The target is an ASCH domain-containing protein from the TACK group of archaea. Its binding site is largely helical, with acidic side chains surrounding a hydrophobic patch. All structures and binding effects described here come from computation rather than measurement.

Target sequence: MKVLKFKGKYKSWIISGRKRSTIRMETSLNPGDLVYLEAGEERIGEAIIREVRELSLGEIDDDLAREDGFQSVDDLIDELISIYGDEIFNRRLKLIRFDLIGRD

Starting nanobody (VHH): QLQLVESGGGLVQAGGSLRLSCTASGRAYIMGWFRQGPGKEREFVALILGRGGSTYYADSVKGRFTISRDNAKNTLYLQMNSLKSEDTAVYYCAAVPARDGPEPGKFYWGKGTRVTVSS

A model of the two together, with the target as the first chain:
Amino acid sequence: MKVLKFKGKYKSWIISGRKRSTIRMETSLNPGDLVYLEAGEERIGEAIIREVRELSLGEIDDDLAREDGFQSVDDLIDELISIYGDEIFNRRLKLIRFDLIGRD
Amino acid sequence: QLQLVESGGGLVQAGGSLRLSCTASGRAYIMGWFRQGPGKEREFVALILGRGGSTYYADSVKGRFTISRDNAKNTLYLQMNSLKSEDTAVYYCAAVPARDGPEPGKFYWGKGTRVTVSS
């Protein structure tokens, strides 16, 4: 079973349903995959991957940012830069949508 | 279909300054500059969001380049100071049309303007 890892600060966001997606540079995940979610070395539980698609930076709006757990596009972009650097502007990203289906 | 026309490219001595402009045929949500140097892939330079919102810069240009926009004129600017030979490239304007436009989320590209920095 694959493990999808997050910063520890996102644990409460994922458990509450505030964060229902993640944006990555690359992924091997497919829709229907069963994964474990971890945040900051802590296990959250099992999730099912609902969608994996390419994401152009221009597609990021406030609705998508809120689904990802952020208040605004600016906040999401700032976080992506902090994780990946400015390379996010040179390539397409992957949007991964998931549903938490079981907790540990 | 968003049309983008760049201007302001030219030959400049190292240490000099140059200002690029890009006029869009309509309102844009996101506007930015990319560049392609000799033998290199196109790379990000700077981006400005929406209504005079957040600005983002490649590390190689931080502190030297300033992006700005005039929403009333649908015009994007890049002020380039302290130019280096490494800044020699074709500079491309890029924009995402306003969300109520025909293909939201798609970047449109200009044809580019050449900047040559001589030593």
């Amino acid at each position: 079973m694959k493990v999808l890892k997050f910063k520890g600060k996102y644990k409460s966001w994922i458990i509450s349903g505030r964060k229902r997606s993640t944006i990555r540079m690359e992924t091997s995940l497919n829709p229907g995959d069963l994964v474990y979610l971890e945040a900051g070395e802590e296990r959250i539980g099992e999730a099912i991957i609902r969608e994996v698609r390419e994401l152009s930076l221009g597609e990021i709006d406030d609705d998508l940012a809120r689904e990802d757990g952020f208040q605004s596009v600016d906040d999401l972009i700032d976080e992506l830069i902090s994780i990946y650097g400015d390379e996010i502007f040179n390539r397409r990203l992957k949007l991964i949508r998931f549903d938490l289906i079981g907790r540990d | 279909q968003l049309q983008l026309v760049e201007s302001g490219g030219g030959l400049v001595q190292a240490g000099g300054s140059l200002r690029l402009s890009c006029t869009a045929s309509g309102r844009a949500y996101i506007m930015g500059w990319f560049r392609q140097g000799p033998g290199k892939e196109r790379e990000f330079v700077a981006l400005i969001l929406g209504r005079g919102g957040s600005t983002y810069y490649a590390d190689s240009v931080k502190g030297r380049f300033t992006i700005s926009r005039d929403n009333a004129k649908n015009t994007l600017y890049l002020q380039m100071n302290s130019l280096k030979s490494e800044d020699t490239a074709v500079y491309y304007c890029a924009a995402v049309p306003a969300r109520d436009g025909p293909e939201p989320g798609k970047f449109y590209w200009g044809k580019g303007t050449r900047v040559t920095v001589s030593s």

Numbering is sequential along each chain, not by an antibody scheme. Every change is to the binder, and each trial is compared with the best design so far.

## Trial 1: I30R and Y56V

I30R with Y56V is predicted to be strongly affinity-reducing, and no reliable pose emerges. Binder I30 only grazes the target, whereas Y56 lies against target I77, I81 and F89 and hydrogen-bonds to D78. Valine probably cannot replace that ring and hydroxyl, although the arginine may also contribute.

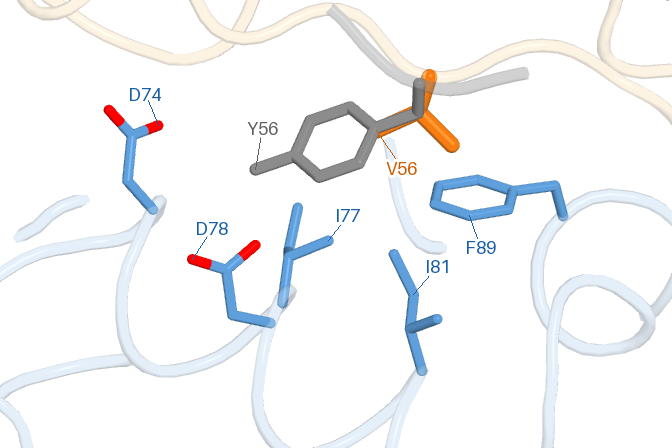
Y56V near target I77, D78, I81 and F89, with the old side chain gray, the new orange and target residues blue. Here and below, any dashes link polar atoms that lie close in one sampled model; a bond that most other predictions lack is treated as absent in the text.

## Trial 2: G105Q and F107E

The takeaway for G105Q with F107E is that predicted binding improves. Where phenylalanine made little contact, E107 hydrogen-bonds to the backbone of target L57 and G58, whose amides plausibly suit a carboxylate. Binder positions 105 and 29 each lose a hydrogen bond, but R99 gains a salt bridge to target D63. Both changes are kept.

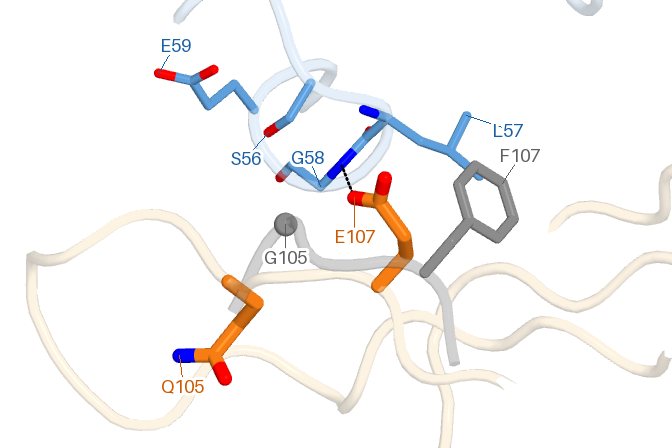
F107E and G105Q beside target S56, L57, G58 and E59.

## Trial 3: R99K and E107D

Given R99K and E107D, modelled binding drops sharply, and the binder's placement becomes uncertain. Both changes preserve charge, so reach or geometry may matter for R99's salt bridges to target D61 and D63, E107's bonds to the target backbone, or both.

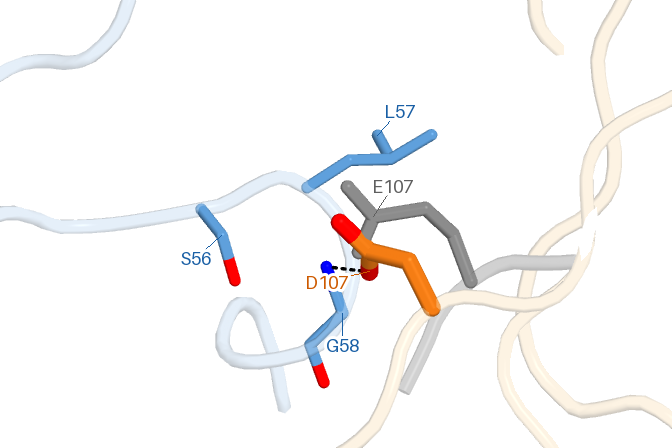
E107D beside target S56, L57 and G58.

## Trial 4: L49Y and G52S

It would seem that L49Y and G52S leave predicted affinity higher. Tyrosine retains leucine's contact with target I77, adds V73 and hydrogen-bonds to the I60 backbone. Serine offers target D74 a hydrogen bond where glycine had no lasting contact. Either may help, and both are carried forward.

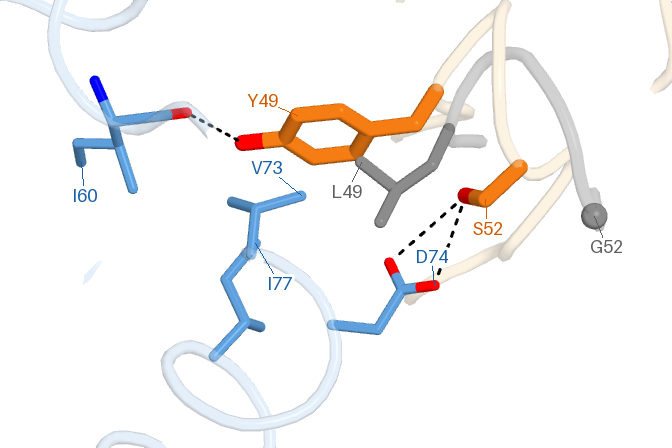
L49Y and G52S with target I60, V73, D74 and I77.

## Trial 5: A98V and P102D

With A98V and P102D in place, the target is predicted to be engaged far worse than by the best design so far. Neither position steadily touches the target before or after, so direct contacts do not explain this. Elsewhere, binder Y49 trades its bond to target I60 for one to D78.

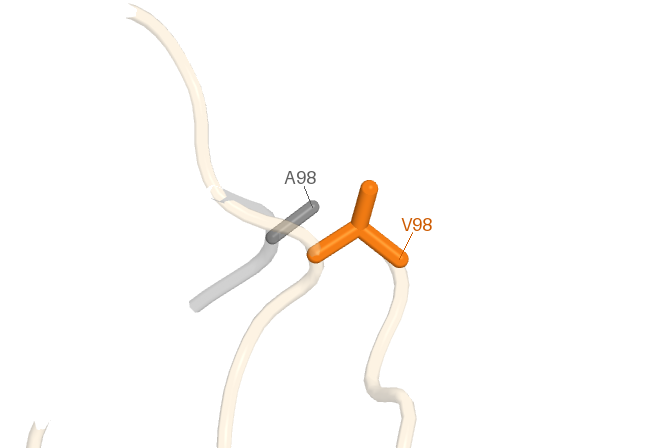
A98V, with no target residue close enough to draw.

## Trial 6: R51N and E107K

R51N with E107K is computed to be strongly affinity-reducing, leaving no dependable complex. Binder R51 had paired with target D62, and E107 with target R92. Removing one charge and reversing the other presumably breaks both salt bridges.

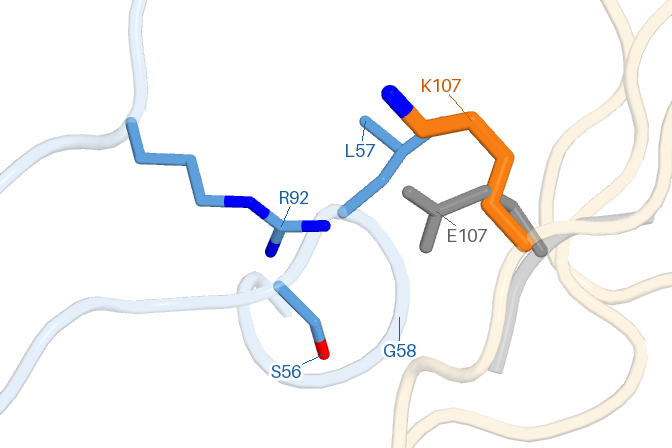
E107K laid onto the earlier pose, near target S56, L57, G58 and R92.

## Trial 7: Y49L and R99K

For Y49L with R99K, expected binding deteriorates greatly. Leucine keeps target I77 but gives up V73 and the I60 hydrogen bond, and binder E107 loses target R92. Lysine still forms salt bridges, to target D61 and D63, so the contacts leave its share of the loss unexplained.

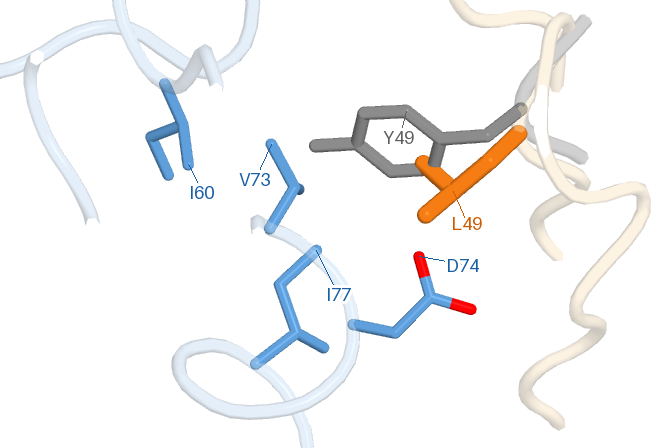
Y49L among target I60, V73, D74 and I77.

## Trial 8: L47Y and Y49W

Predicted binding, given L47Y and Y49W, falls steeply, with no convincing arrangement of the chains. Binder L47 had rested on target L57 and F89, and Y49 on V73 and I77. Two larger side chains may overcrowd this patch.

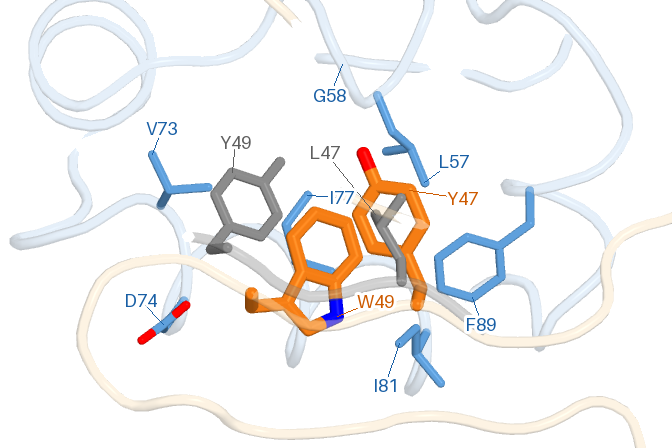
Y49W and L47Y near target L57, V73, I77 and F89.

## Trial 9: L47H and Y56I

L47H and Y56I appear to leave computed affinity far lower, and the pose is unresolved. Histidine brings polarity to a position facing target L57 and F89, while isoleucine lacks the broad ring that covered target I77, I81 and F89.

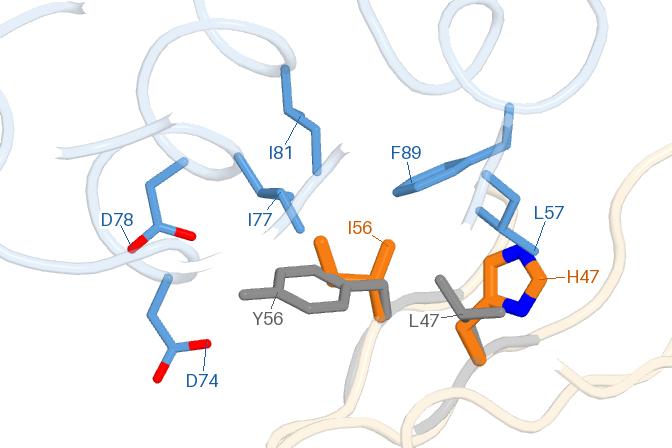
Y56I and L47H laid onto the earlier pose, near target L57, I77, I81 and F89.

## Trial 10: L47H and Y56V

With L47H and Y56V, modelled engagement is again far worse, without a trustworthy pose. Valine offers the hydrophobic patch even less surface than isoleucine. Because this trial and the previous one share L47H, neither isolates position 56.

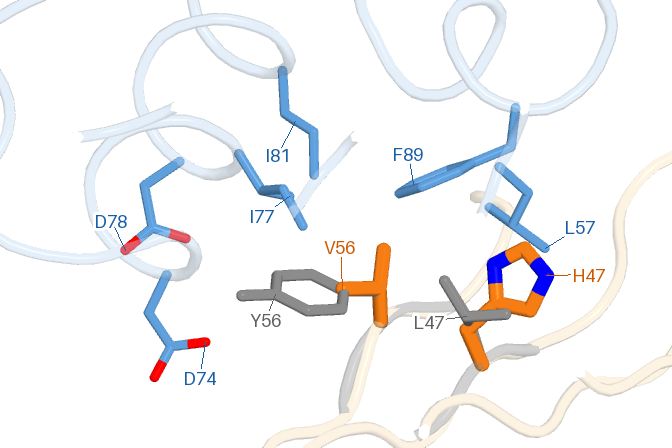
Y56V and L47H laid onto the earlier pose, near target L57, I77, I81 and F89.

## Trial 11: I30Q and Y49L

I30Q with Y49L is predicted to be affinity-enhancing. Isoleucine had touched target L57; glutamine lies against G58 and hydrogen-bonds to the I60 backbone, as binder Y49 formerly did. Leucine meets target V73, D74 and I77, and binder Y29 and Y56 gain bonds to target D62 and D78, respectively. Glutamine may thus make the tyrosine dispensable. Both changes are kept.

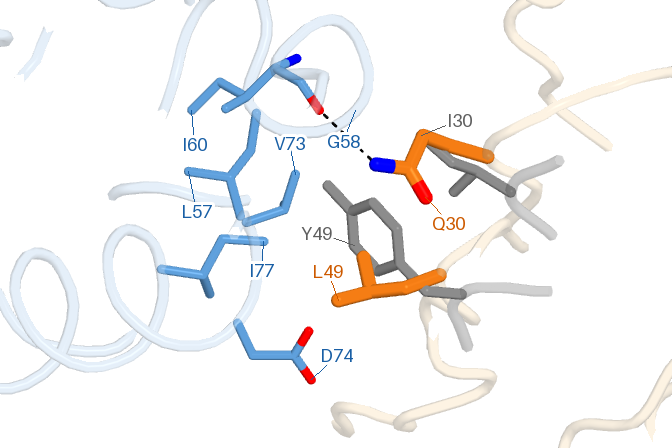
Y49L and I30Q with target G58, I60, V73, D74 and I77.

## Trial 12: E103D and P104L

The upshot of E103D with P104L is that predicted binding deteriorates. Aspartate loses glutamate's salt bridges to target R53 and R97, probably because it is shorter. Leucine touches target R53, whereas proline had met L64.

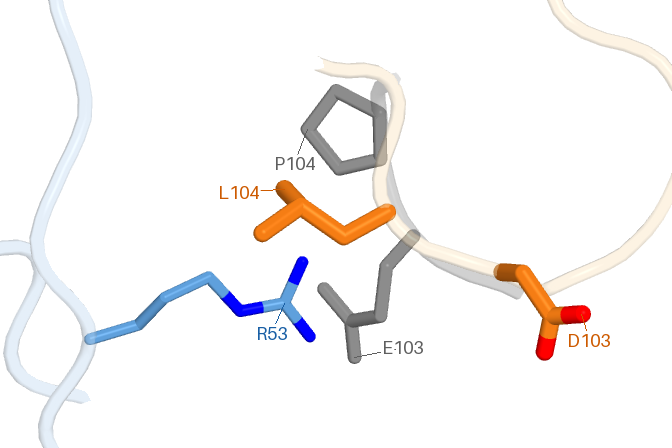
P104L and E103D near target R53, with the old binder laid onto the new pose.

## Trial 13: L49H and R51K

Given L49H and R51K, computed binding drops sharply. Histidine retains target V73 but loses D74 and I77. Lysine preserves the salt bridge to target D62 without arginine's close packing, suggesting that lost surface contact is the cost.

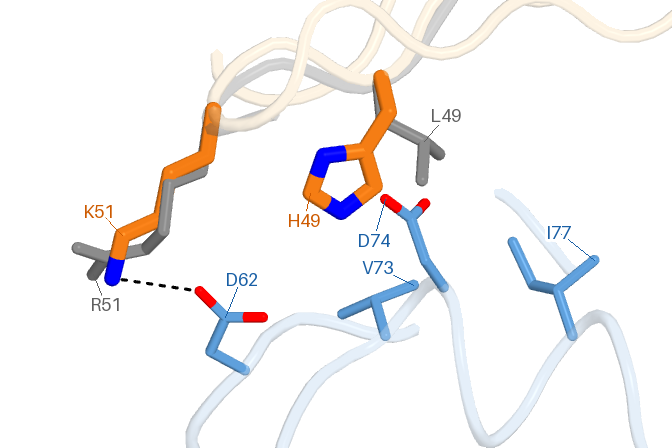
L49H and R51K with target D62, V73, D74 and I77.

## Trial 14: P104N and K106R

P104N and K106R seem to leave predicted affinity lower. Arginine meets target E59 more closely than lysine did, but asparagine loses proline's contact with target L64. Binder E103 also parts from target R53, so the rigid proline may help position this loop.

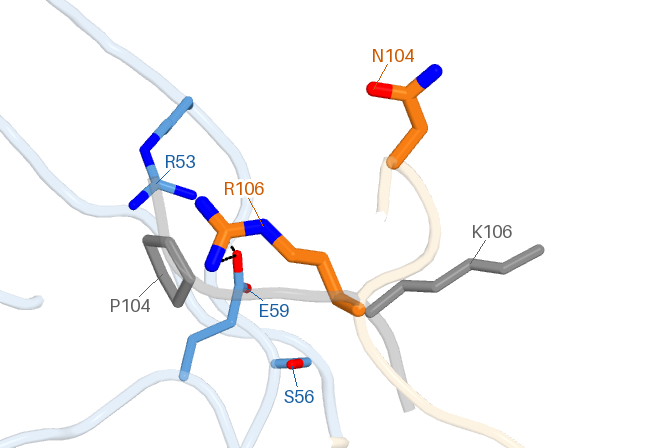
P104N and K106R near target R53, S56 and E59, with the old binder laid onto the new pose.

## Trial 15: Y56W and R99Y

With Y56W and R99Y in place, expected engagement is far worse, and the binder cannot be placed reliably. Tyrosine cannot reproduce R99's salt bridges to target D61 and D63. Tryptophan, though aromatic, is bulkier than Y56 and lacks its hydroxyl for target D78.

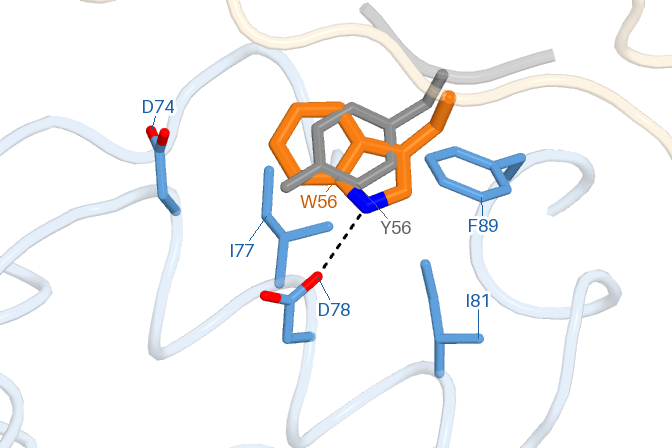
Y56W near target I77, D78, I81 and F89.

## Trial 16: R51G and R99G

R51G with R99G is classed by prediction as affinity-reducing. Neither glycine holds a target contact, so the salt bridges to target D61, D62 and D63 disappear. The penalty is milder than in other trials changing these arginines, which the contacts do not explain.

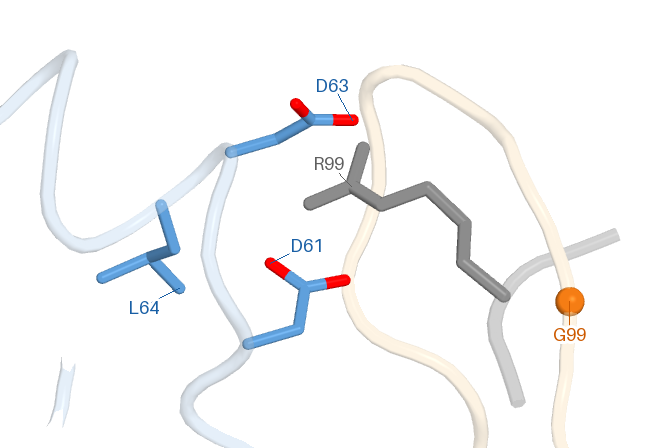
R99G beside target D61, D63 and L64.

## Trial 17: L49K and E103Q

For L49K with E103Q, modelled binding deteriorates greatly. Lysine pairs with target D78 but leaves the hydrophobic V73 and I77, while neutral glutamine loses target R53 and R97. The pose shifts, and the new salt bridge apparently cannot compensate.

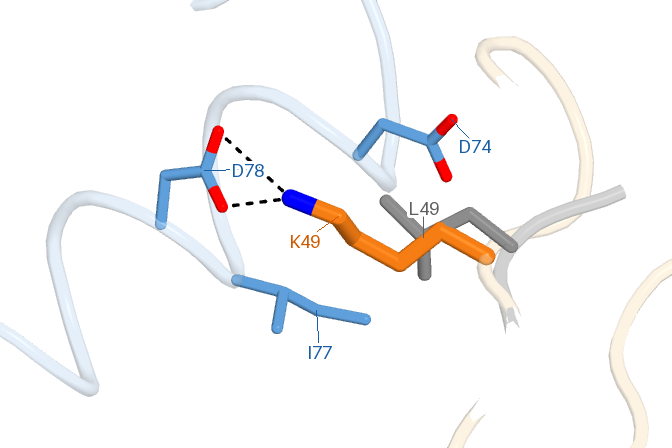
L49K near target D74, I77 and D78, with the old binder laid onto the new pose.

## Trial 18: R51L and P104A

Predicted binding, given R51L and P104A, falls steeply. Leucine only brushes target D62, where arginine formed a salt bridge, and alanine loses target L64. Binder E103 again separates from target R53, consistent with proline supporting the loop.

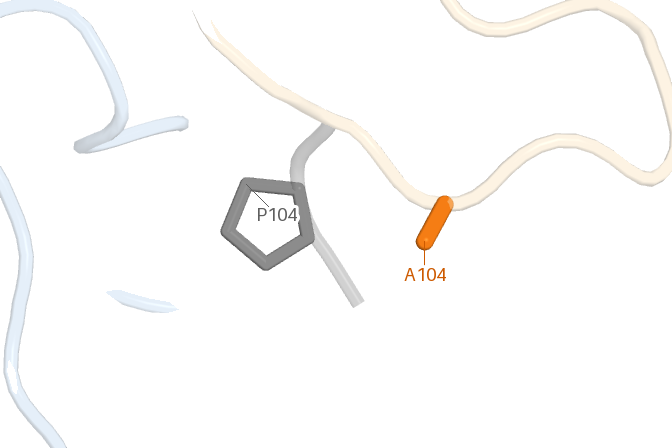
P104A, with the old binder laid onto the new pose and no target residue close enough to draw.

## Trial 19: Q30R and R99K

It would seem that Q30R and R99K leave computed affinity far lower. The pose shifts, and position 30 exchanges target G58 and the I60 hydrogen bond for contact with V73. Lysine scarcely reaches target D63 and makes neither of R99's salt bridges.

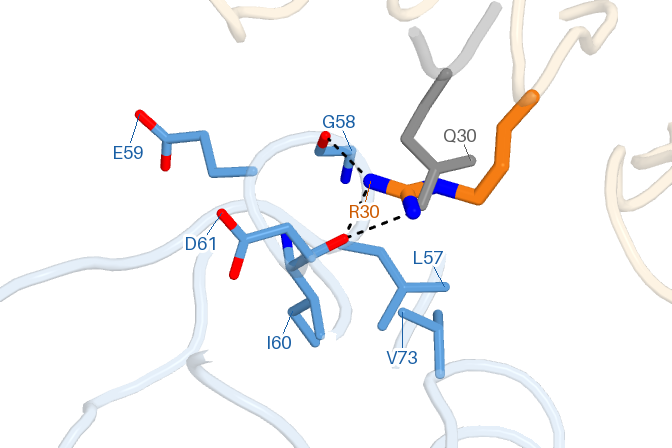
Q30R near target G58, I60, D61 and V73.

## The resulting design

The best design overall comes from trial 11 and is predicted to bind far better than the start, with a confidently modelled interface. It carries I30Q, G52S, G105Q and F107E, with position 49 restored to leucine.

Final sequence: QLQLVESGGGLVQAGGSLRLSCTASGRAYQMGWFRQGPGKEREFVALILGRSGSTYYADSVKGRFTISRDNAKNTLYLQMNSLKSEDTAVYYCAAVPARDGPEPQKEYWGKGTRVTVSS

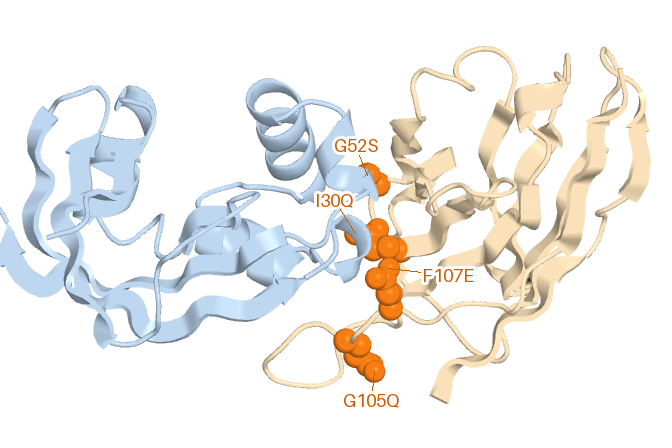
The final complex, with the target pale blue, the binder pale orange and side chains differing from the start as orange spheres.

Because changes always come in pairs, preferences at single positions are inferences. On the hydrophobic patch, the predictions favor binder Y56 against target I77, I81 and F89, and leucine or tyrosine at 49 against target V73 and I77. They also favor neutral hydrogen-bonding groups: Q30 or Y49 for the target I60 backbone, and S52 for target D74.

Charge is best matched locally. Binder R51 and R99 face target D61 to D63, while E103 reaches target R53 and R97, apparently aided by P104, and E107 meets target R92. The predictions disfavor variants that replace Y56, put larger rings or polar groups at 47, place histidine, lysine or tryptophan at 49, or remove the paired charges. Even charge-preserving changes, from arginine to lysine or glutamate to aspartate, occur only in poorer designs, suggesting that side-chain length and shape matter alongside charge.